A lysine on a helix of the target, imidazole glycerol-phosphate synthase from flowering plants (Mesangiospermae), stood out as a charged landmark beside a hydrophobic patch and an accessible strand edge. A 91-residue minibinder for this site was varied by script-chosen swaps, each set made on the best design so far, the current lead. None of these binders was made or assayed, so all structures and outcomes were computed.

Target sequence: KISIGSDAVFAAEAYLQTGVKTGKSSLEQISRVYGNQQAVVVSIDPRRVYVKSPDEVQFRTVKVSSKGPLGEEYAWYQCTVSGGRDSRPIGAYELAKAVEELGAGEILLNCIDCDGQGGGFDIDLIKMVSDAVTIPVIASSGAGSVEHFSEVFEKTNASAALAAGIFHRKEVPILAVKEHLVDSGVE

Starting binder: MELLKEFKIDDFYVEFYKDPNDDKDNGEFSVIFYNEDGEFLLLVYIFYSKKKKKSRIIAIAASDDDVNKEEALFLYHFAKRLAEKYMKKLQ

A model of the two together, with the target as the first chain:
């Protein structure tokens, strides 16, 4: 598998500004060479930004499940590069659609605000992105329990969920996870 | 779960399991990865639908300090291919 992050963000920004698939971006070239053999994975690392109204930004917003600190009912998800240190003027919705059009085969979607906290996946983010594209979306960061995996599969179109540190092999009853997936209708 | 195969790739030990009680249309797999010292790194649980030729996957790493995201993605895709290849042989 081939994974790219920052180069994909810059390629998407250029594509959205010009409307032109040049064929010369790293994403397009890698996808052309490897796309039939293995998926090109694009990492999307957004940060949640609350707004009081969708009109405050030019990017797709969601009505959040939990209001922001000032009572905000909406958020958009601003993408980052350089390991989350550098915010870019593009939303996760727009980036996901653009990279799919440029040839990405899979998205690794990491919610920076949920990472390492164990409070669950960011369902609002994952649903927005997984509904927007046809390529698989891997949900990452936030899981603290078996129920969080069921929730992401029940409420979003994510194809996979990745978590760290919440279970040891002997502490995760594989049957309980299977029962959650079956009970939720996940196929 | 029953052990189907164990082997080594690069510096990882791999255990590949299958639920023997699956129906004809679905496959359930576990793939467990360990480092050279035998310490747990990553568990990949795979539910494969034969009708859709697609899978749903849960991957659980021991910790972020033990397995970085690129390594986890490599192992995740290796596990996915193992399960898919096994299901294709049953066709």
């Amino acid at each position: 598998k081939i994974s790219i992050g920052s180069d994909a963000v810059f390629a998407a920004e250029a594509y959205l500004q010009t409307g032109v698939k040049t064929g010369k971006s790293s994403l397009e070239q890698i996808s052309r060479v490897y796309g039939n053999q293995q998926a090109v994975v694009v990492s999307i690392d957004p940060r949640r930004v609350y707004v009081k109204s969708p009109d405050e930004v030019q990017f797709r917003t969601v009505k959040v499940s939990s209001k922001g600190p000032l009572g905000e009912e909406y958020a958009w998800y601003q993408c980052t590069v350089s390991g989350g240190r550098d915010s870019r003027p593009i939303g996760a919705y727009e980036l996901a659609k653009a990279v799919e059009e440029l040839g990405a085969g899979e998205i690794l979607l990491n919610c920076i605000d949920c990472d390492g906290q164990g409070g669950g996946f960011d369902i609002d983010l994952i649903k927005m992105v997984s509904d927007a594209v046809t390529i698989p979306v891997i949900a990452s960061s936030g899981a603290g329990s078996v129920e969080h995996f069921s929730e992401v599969f029940e409420k979003t179109n994510a194809s996979a969920a990745l978590a760290a540190g919440i279970f040891h092999r002997k502490e995760v009853p594989i049957l309980a996870v299977k029962e959650h997936l079956v009970d939720s209708g996940v196929e | 779960m029953e052990l189907l195969k164990e082997f080594k790739i690069d510096d990882f030990y791999v255990e590949f399991y299958k639920d023997p009680n699956d129906d004809k249309d679905n496959g359930e797999f576990s793939v467990i990865f360990y480092n050279e010292d035998g310490e747990f790194l990553l568990l990949v649980y795979i539910f494969y639908s034969k009708k859709k030729k697609k899978s749903r996957i849960i991957a659980i790493a021991a910790s972020d300090d033990d397995v970085n995201k690129e390594e986890a993605l490599f192992l995740y895709h290796f596990a996915k291919r193992l399960a898919e290849k096994y299901m294709k042989k049953l066709q």

Initially, binder Asp19 and Glu28 formed salt bridges with that lysine, target Lys178. Ile57, Ala59 and Ala61 in the binder's fifth strand made backbone hydrogen bonds along target Ser159 to Gly165, while binder Ile58 and Ile60 rested on the patch around target Phe149. The binder's helix reached target Glu106.

## Variant 1

The swap p.Ser63Asn altered a loop residue that grazed target Ala164 and Gly165, and p.His77Arg replaced a helix residue that met target Lys1 and hydrogen-bonded to Glu106. The prediction was essentially unchanged, and the starting design remained the current lead. Arg77 formed a salt bridge with target Glu106 and reached Gln38, Ala39 and Val41. The pose shifted, perhaps exchanging one adequate arrangement for another.

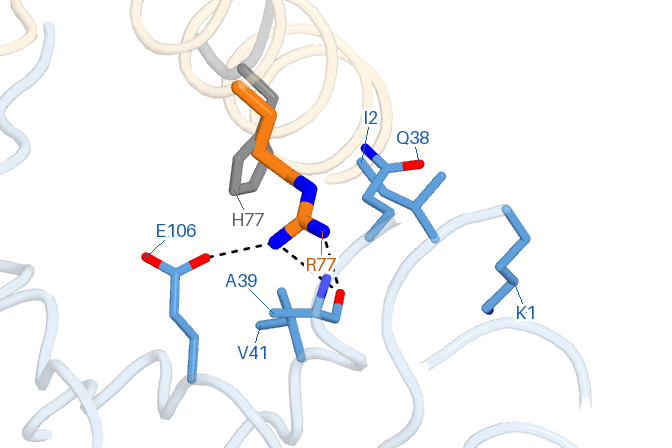
The p.His77Arg swap, with the old side chain gray, the new one orange, and target residues including Lys1, Ala39 and Glu106 blue. Only one of the repeated predictions is pictured each time, with dashes for its possible hydrogen bonds; a bond that most other predictions lack is treated as absent in the text.

## Variant 2

This variant combined p.Tyr34Ser, p.Tyr45Trp and p.Tyr76Trp. In the binder's sheet, Tyr34 had no stable partner and Tyr45 lay against target Lys178; in its helix, Tyr76 touched target Ile138 and Ala160 and hydrogen-bonded to Glu106. The calculation disfavored the combination. Both tryptophans preserved the packing, but Trp76 lacked the hydrogen bond, so losing that hydroxyl may have contributed.

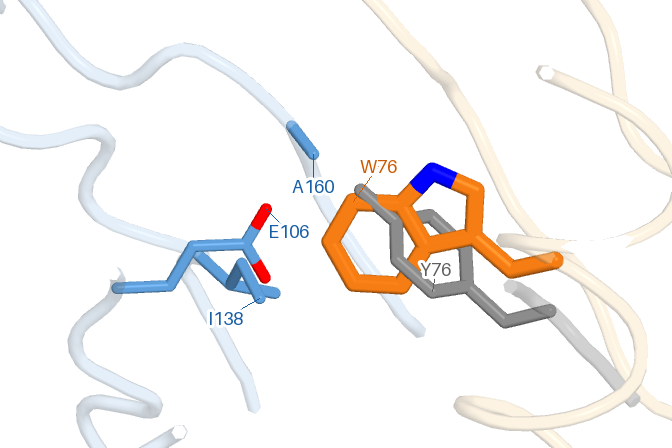
The p.Tyr76Trp swap beside target Glu106, Ile138 and Ala160.

## Variant 3

Strand residues were shortened by p.Ile32Val, which had no lasting contact to lose, and p.Ile58Val, at a position against target Phe149, Phe153 and Leu181. The variant scored about level with the current lead and was not kept. Val58 lost the leucine but held the phenylalanines, suggesting that a smaller branched side chain sufficed.

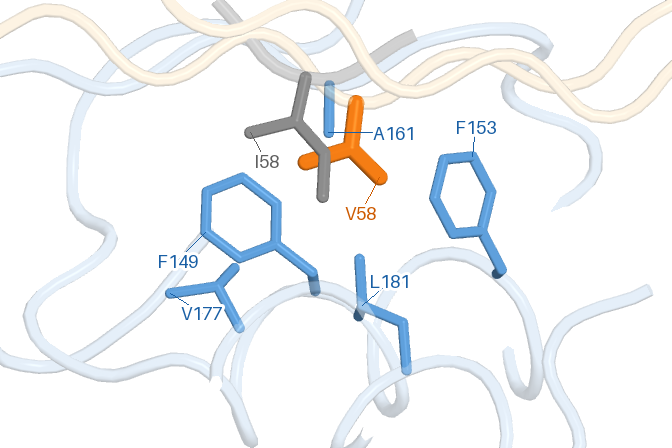
The p.Ile58Val swap among target Phe149, Phe153 and Leu181.

## Variant 4

In the sheet, p.Phe47His changed a residue without steady contacts, and p.Arg56Lys one resting on target Phe153 and Val186. The predicted effect was neutral, leaving the current lead in place. Lys56 retained target Phe153, met Ser159 and hydrogen-bonded to the Ala158 backbone, apparently a fair substitute for arginine.

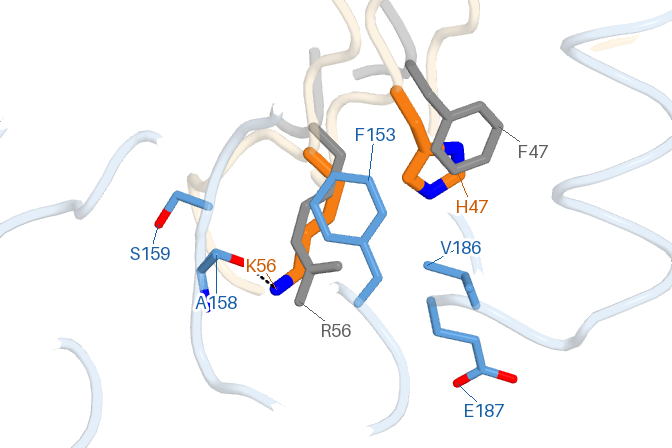
The p.Arg56Lys and p.Phe47His swaps with target Phe153, Ala158 and Ser159.

## Variant 5

Here p.Tyr17Ser, at a noncontacting strand position, joined p.Ala59Tyr and p.Ala62Gly. Binder Ala59 paired with the target strand and touched its Leu162, while loop residue Ala62 brushed target Gly165. The variant came out behind in the prediction. Tyr59 kept alanine's contacts, which left the decline unexplained; a bulky ring or a looser loop could have been costly.

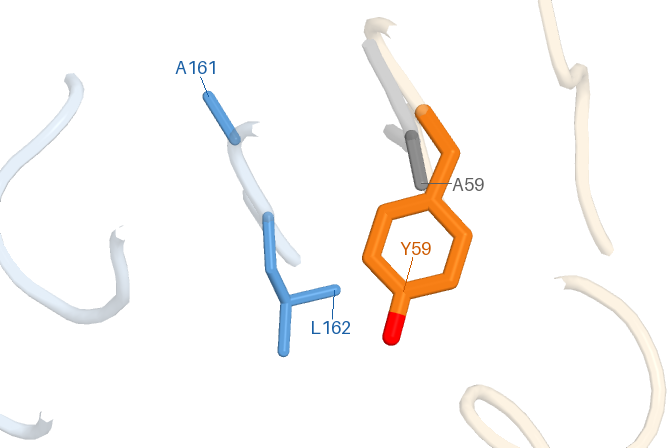
The p.Ala59Tyr swap beside target Ala161 and Leu162.

## Variant 6

The binder's third strand received p.Glu28Tyr and p.Tyr34Gln. Glu28 had formed a salt bridge with target Lys178, whereas Tyr34 had no regular partner. The pair was predicted to weaken binding greatly. Tyr28 still lay against the lysine but could not complement its charge, and Gln34 skimmed target Arg169 and Lys170. The lost bridge may have mattered, although Tyr34 had also been replaced in disfavored variant 2.

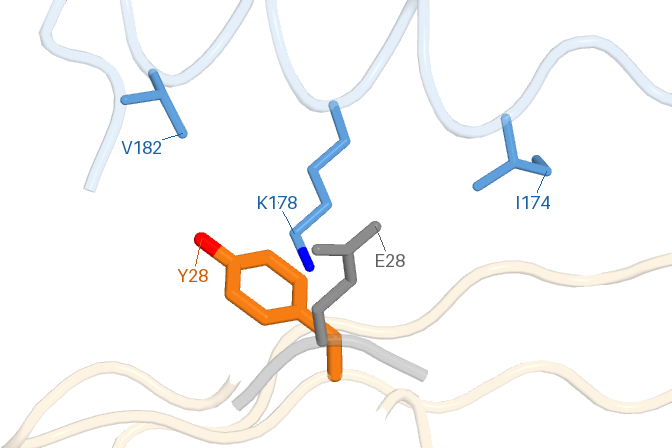
The p.Glu28Tyr swap near target Ile174, Lys178 and Val182.

## Variant 7

The swaps p.Glu28His, p.Ile57Val and p.His77Ser affected, respectively, the residues bridging to target Lys178, pairing with target Ser159 and Ala161, and hydrogen-bonding to target Glu106. The result was far inferior by the score. No reliable bound arrangement emerged, so no contact could be blamed; disturbing separate parts of the interface together may have been too much.

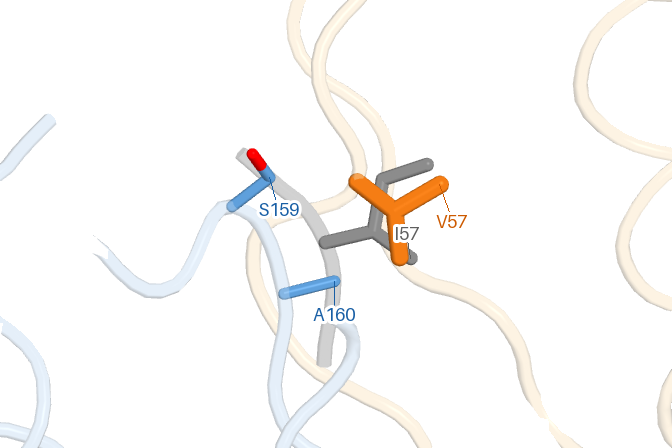
The p.Ile57Val swap with target Ser159 and Ala160.

## Variant 8

Loop swaps p.Lys52Tyr and p.Asp64Ile, at positions grazing target Glu187 and Ala164 respectively, accompanied p.Arg56Met, where arginine lay on target Phe153 and Val186. The predicted effect was negative. Yet Met56 added target Leu181, and Ile64 settled against target Ala164. Extra hydrophobic contact seemingly did not repay the removal of charged groups.

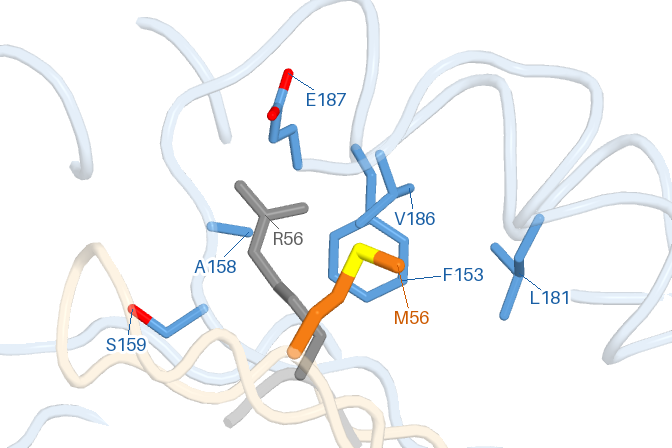
The p.Arg56Met swap among target Phe153, Leu181 and Val186.

## Variant 9

The sheet swap p.Ile32Val, at a position without stable contact, returned with p.Tyr45Leu, which removed a ring from target Lys178. The calculation showed no clear preference, and the current lead stayed. Leu45 met target Val177 instead, and binder Met1 reached the lysine, suggesting that the ring was replaceable.

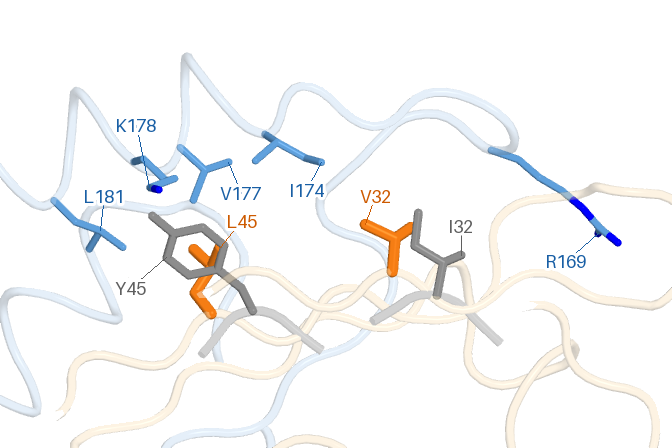
The p.Tyr45Leu and p.Ile32Val swaps near target Ile174, Val177 and Lys178.

## Variant 10

The swaps p.Ile58Asn and p.Ile60Tyr changed strand residues that together covered target Phe149, Phe153, Phe167 and Leu181, while p.Asp64Gln changed a loop residue skirting target Ala164. This set was disfavored by the calculation. Asn58 lost target Leu181, Tyr60 added target Ile166 and Val177, and Gln64 had no steady partner. Since valine had given up the same leucine harmlessly, placing polar groups on the hydrophobic patch seemed the likelier cost.

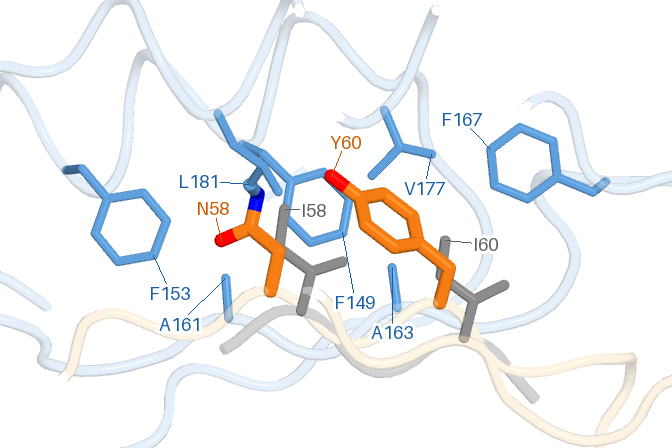
The p.Ile60Tyr and p.Ile58Asn swaps against target Phe149, Phe153 and Phe167.

## Variant 11

This variant carried p.Met1Glu at the amino terminus, with p.Asn26Arg and p.Lys54Arg in the sheet. None of the old residues touched the target consistently. It came out ahead in the prediction and became the current lead. Glu1 formed a salt bridge with target Lys178, and both arginines lightly touched target Glu187. Better charge matching at the rim was plausible, though no swap was isolated.

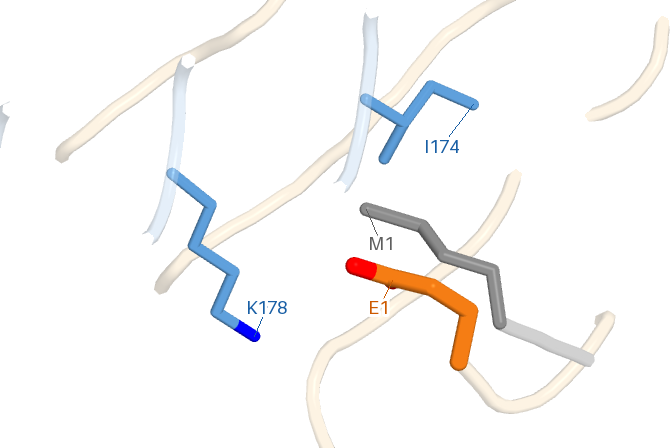
The p.Met1Glu swap near target Ile174 and Lys178.

## Variant 12

The sheet swap p.Phe47Leu was combined with helix swaps p.Lys69Met and p.Leu73Glu. In the current lead, Phe47 rested on target Leu181, Lys69 hydrogen-bonded to target Asn110 and Ser140, and Leu73 grazed target Ser3, Leu108 and Ile138. The predicted effect was strongly negative. Without a dependable pose, explanations were tentative: methionine could not donate lysine's hydrogen bonds, and glutamate would have brought charge near hydrophobic residues.

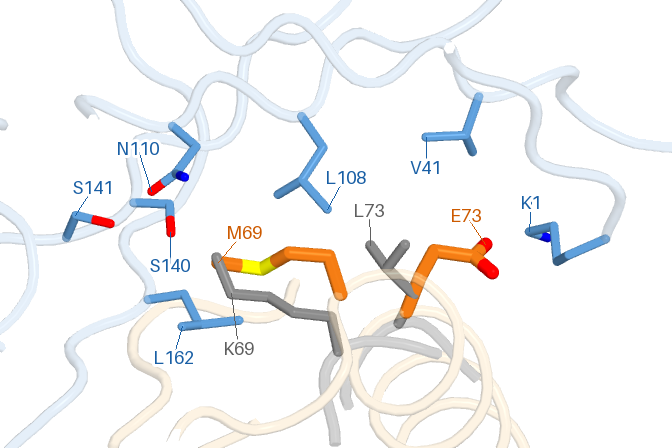
The p.Lys69Met and p.Leu73Glu swaps with target Leu108, Asn110 and Ser140.

## Variant 13

Here the swaps were p.Ile58Leu, p.Lys69Leu and p.Arg81Tyr. Binder Ile58 had touched target Phe149, Phe153 and Leu181, Lys69 had bonded to target Asn110 and Ser140, and helix residue Arg81 had no fixed partner. The variant was inferior by the score. Leu58 kept only target Phe149, and Leu69 traded hydrogen bonds for contact with target Leu108. Either loss could have contributed.

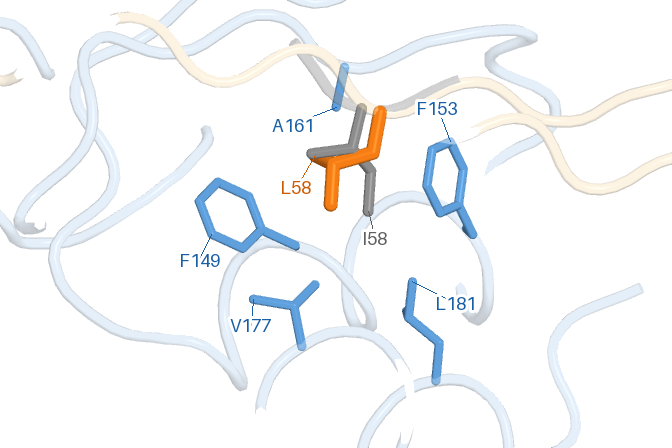
The p.Ile58Leu swap among target Phe149, Phe153 and Leu181.

## Variant 14

With p.Arg56Ser and p.Ser63Thr, the binder changed a strand residue lying on target Phe153 and Ser159 and a loop residue brushing target Ala164 and Gly165. These swaps were predicted to weaken binding. Ser56 retained only the phenylalanine; binder Glu1 lost its salt bridge, and binder Ile60 left target Phe149. Serine was perhaps too short to steady this end of the strand.

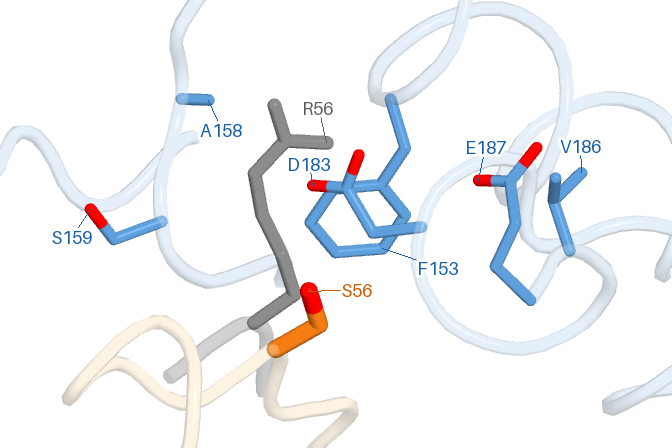
The p.Arg56Ser swap near target Phe153, Ser159 and Glu187.

## Variant 15

The swap p.Ala59Ile enlarged the strand residue beside target Leu162, and p.Ser63Glu replaced the loop serine grazing target Ala164 and Gly165. The calculation favored the pair, which was carried into the current lead. Ile59 kept the backbone pairing and leucine contact, while Glu63 reached target His168. Isoleucine suits both strands and hydrophobic neighbors, but the loop's new contact might equally have helped.

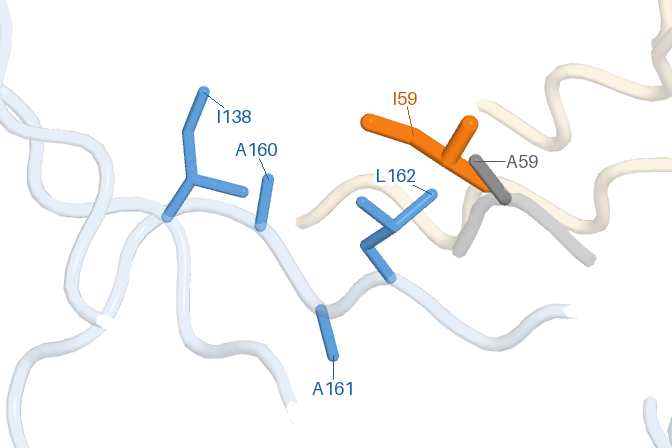
The p.Ala59Ile swap beside target Ile138, Ala161 and Leu162.

## Variant 16

The swaps p.Glu28His and p.Arg56Lys replaced a salt-bridge partner of target Lys178 and an arginine that touched target Phe153 and bonded to its backbone. Predicted binding hardly moved, and neither was retained. His28 merely skimmed target Lys178 and Val182, while Lys56 bonded to the backbone of target Ala158. The Glu28 bridge thus appeared dispensable here, cautioning against blaming its loss alone for variants 6 and 7.

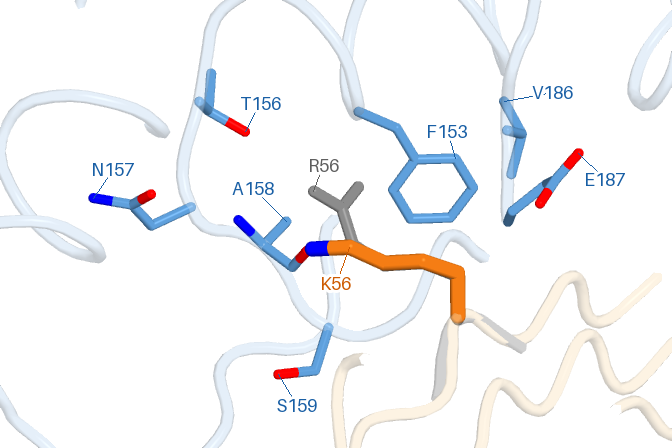
The p.Arg56Lys swap with target Phe153, Ala158, Ser159 and Val186.

## Variant 17

Reversions p.Glu1Met and p.Ile59Ala accompanied p.Lys69Met. In the current lead, Glu1 only grazed target Lys178, Ile59 lay against target Leu162, and Lys69 rested on target Leu108. The prediction placed this variant behind. Ala59 kept its backbone bonds but lost target Leu162, which Met69 now touched, and binder Tyr76 released target Glu106. Poorer strand packing or altered helix contacts could have been responsible.

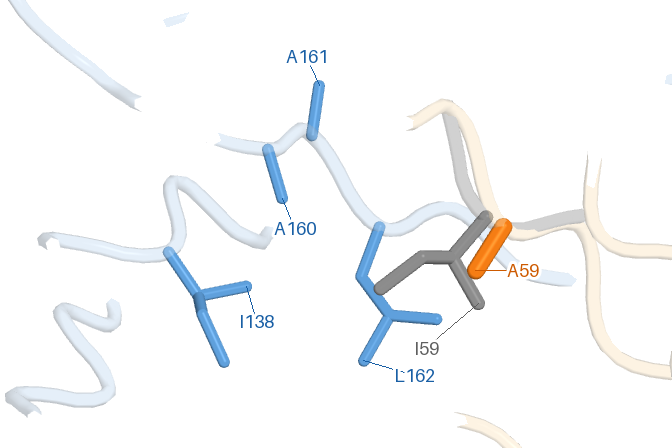
The p.Ile59Ala swap beside target Ile138, Ala161 and Leu162.

## Variant 18

The swap p.Phe12Tyr, at a noncontacting strand position, joined p.Arg56Lys and p.Ile58Val. Binder Arg56 had engaged target Phe153, and Ile58 both target Phe149 and Phe153. The score was about even, so the current lead stood. Lys56 again bonded to the target Ala158 backbone and Val58 kept the phenylalanines, consistent with their earlier tolerance.

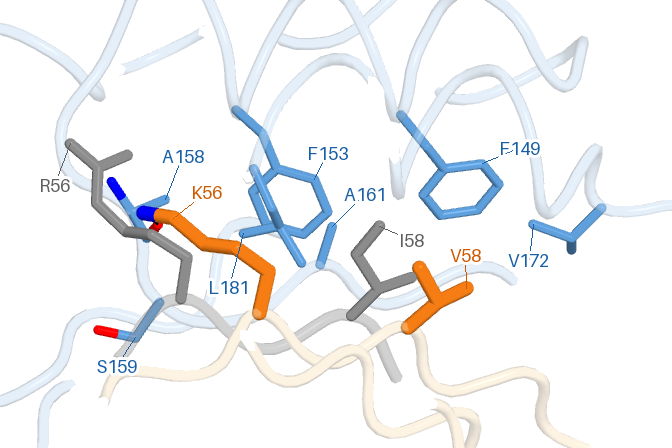
The p.Arg56Lys and p.Ile58Val swaps with target Phe149, Phe153 and Ala158.

## Design lessons

Variant 15 was the best design overall, far superior to the start by the score and with a confidently predicted interface. It carried p.Met1Glu, p.Asn26Arg, p.Lys54Arg, p.Ala59Ile and p.Ser63Glu.

Final binder: EELLKEFKIDDFYVEFYKDPNDDKDRGEFSVIFYNEDGEFLLLVYIFYSKKKKRSRIIIIAAEDDDVNKEEALFLYHFAKRLAEKYMKKLQ

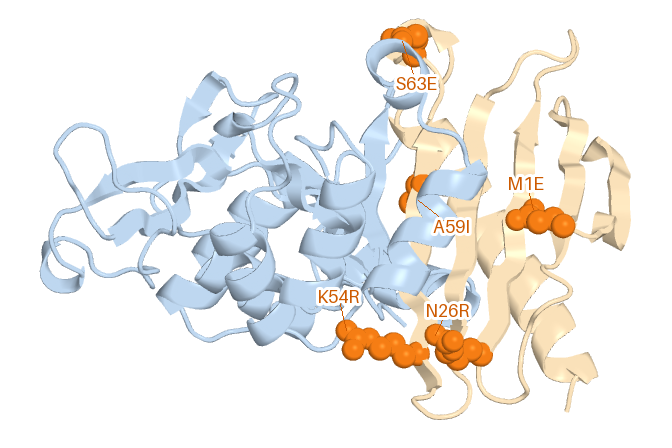
The final complex, with the target pale blue, the binder pale orange and side chains differing from the start as orange spheres.

The predictions favored a binder whose positions 57, 59 and 61 paired through their backbones with the target strand. Hydrophobic side chains branching close to the backbone suited this region: isoleucine or valine at 58 against target Phe149 and Phe153, isoleucine at 59 against target Leu162, and isoleucine at 60 against target Phe149 and Phe167.

Around that core, they favored arginine or lysine at binder position 56, acidic residues near target Lys178, basic ones near target Glu187, and possibly binder Glu63 against target His168. On the binder's helix, the preferred design kept Lys69 and Leu73 and offered Tyr76, His77 and Lys80 as polar partners for target Glu106.

Disfavored variants included those with asparagine or leucine at binder position 58, tyrosine at 28, 59 or 60, uncharged residues at 56 or 69, glutamate at 73, or tryptophan at 76. Because swaps always came in groups, these were inferred risks to avoid rather than individually established penalties.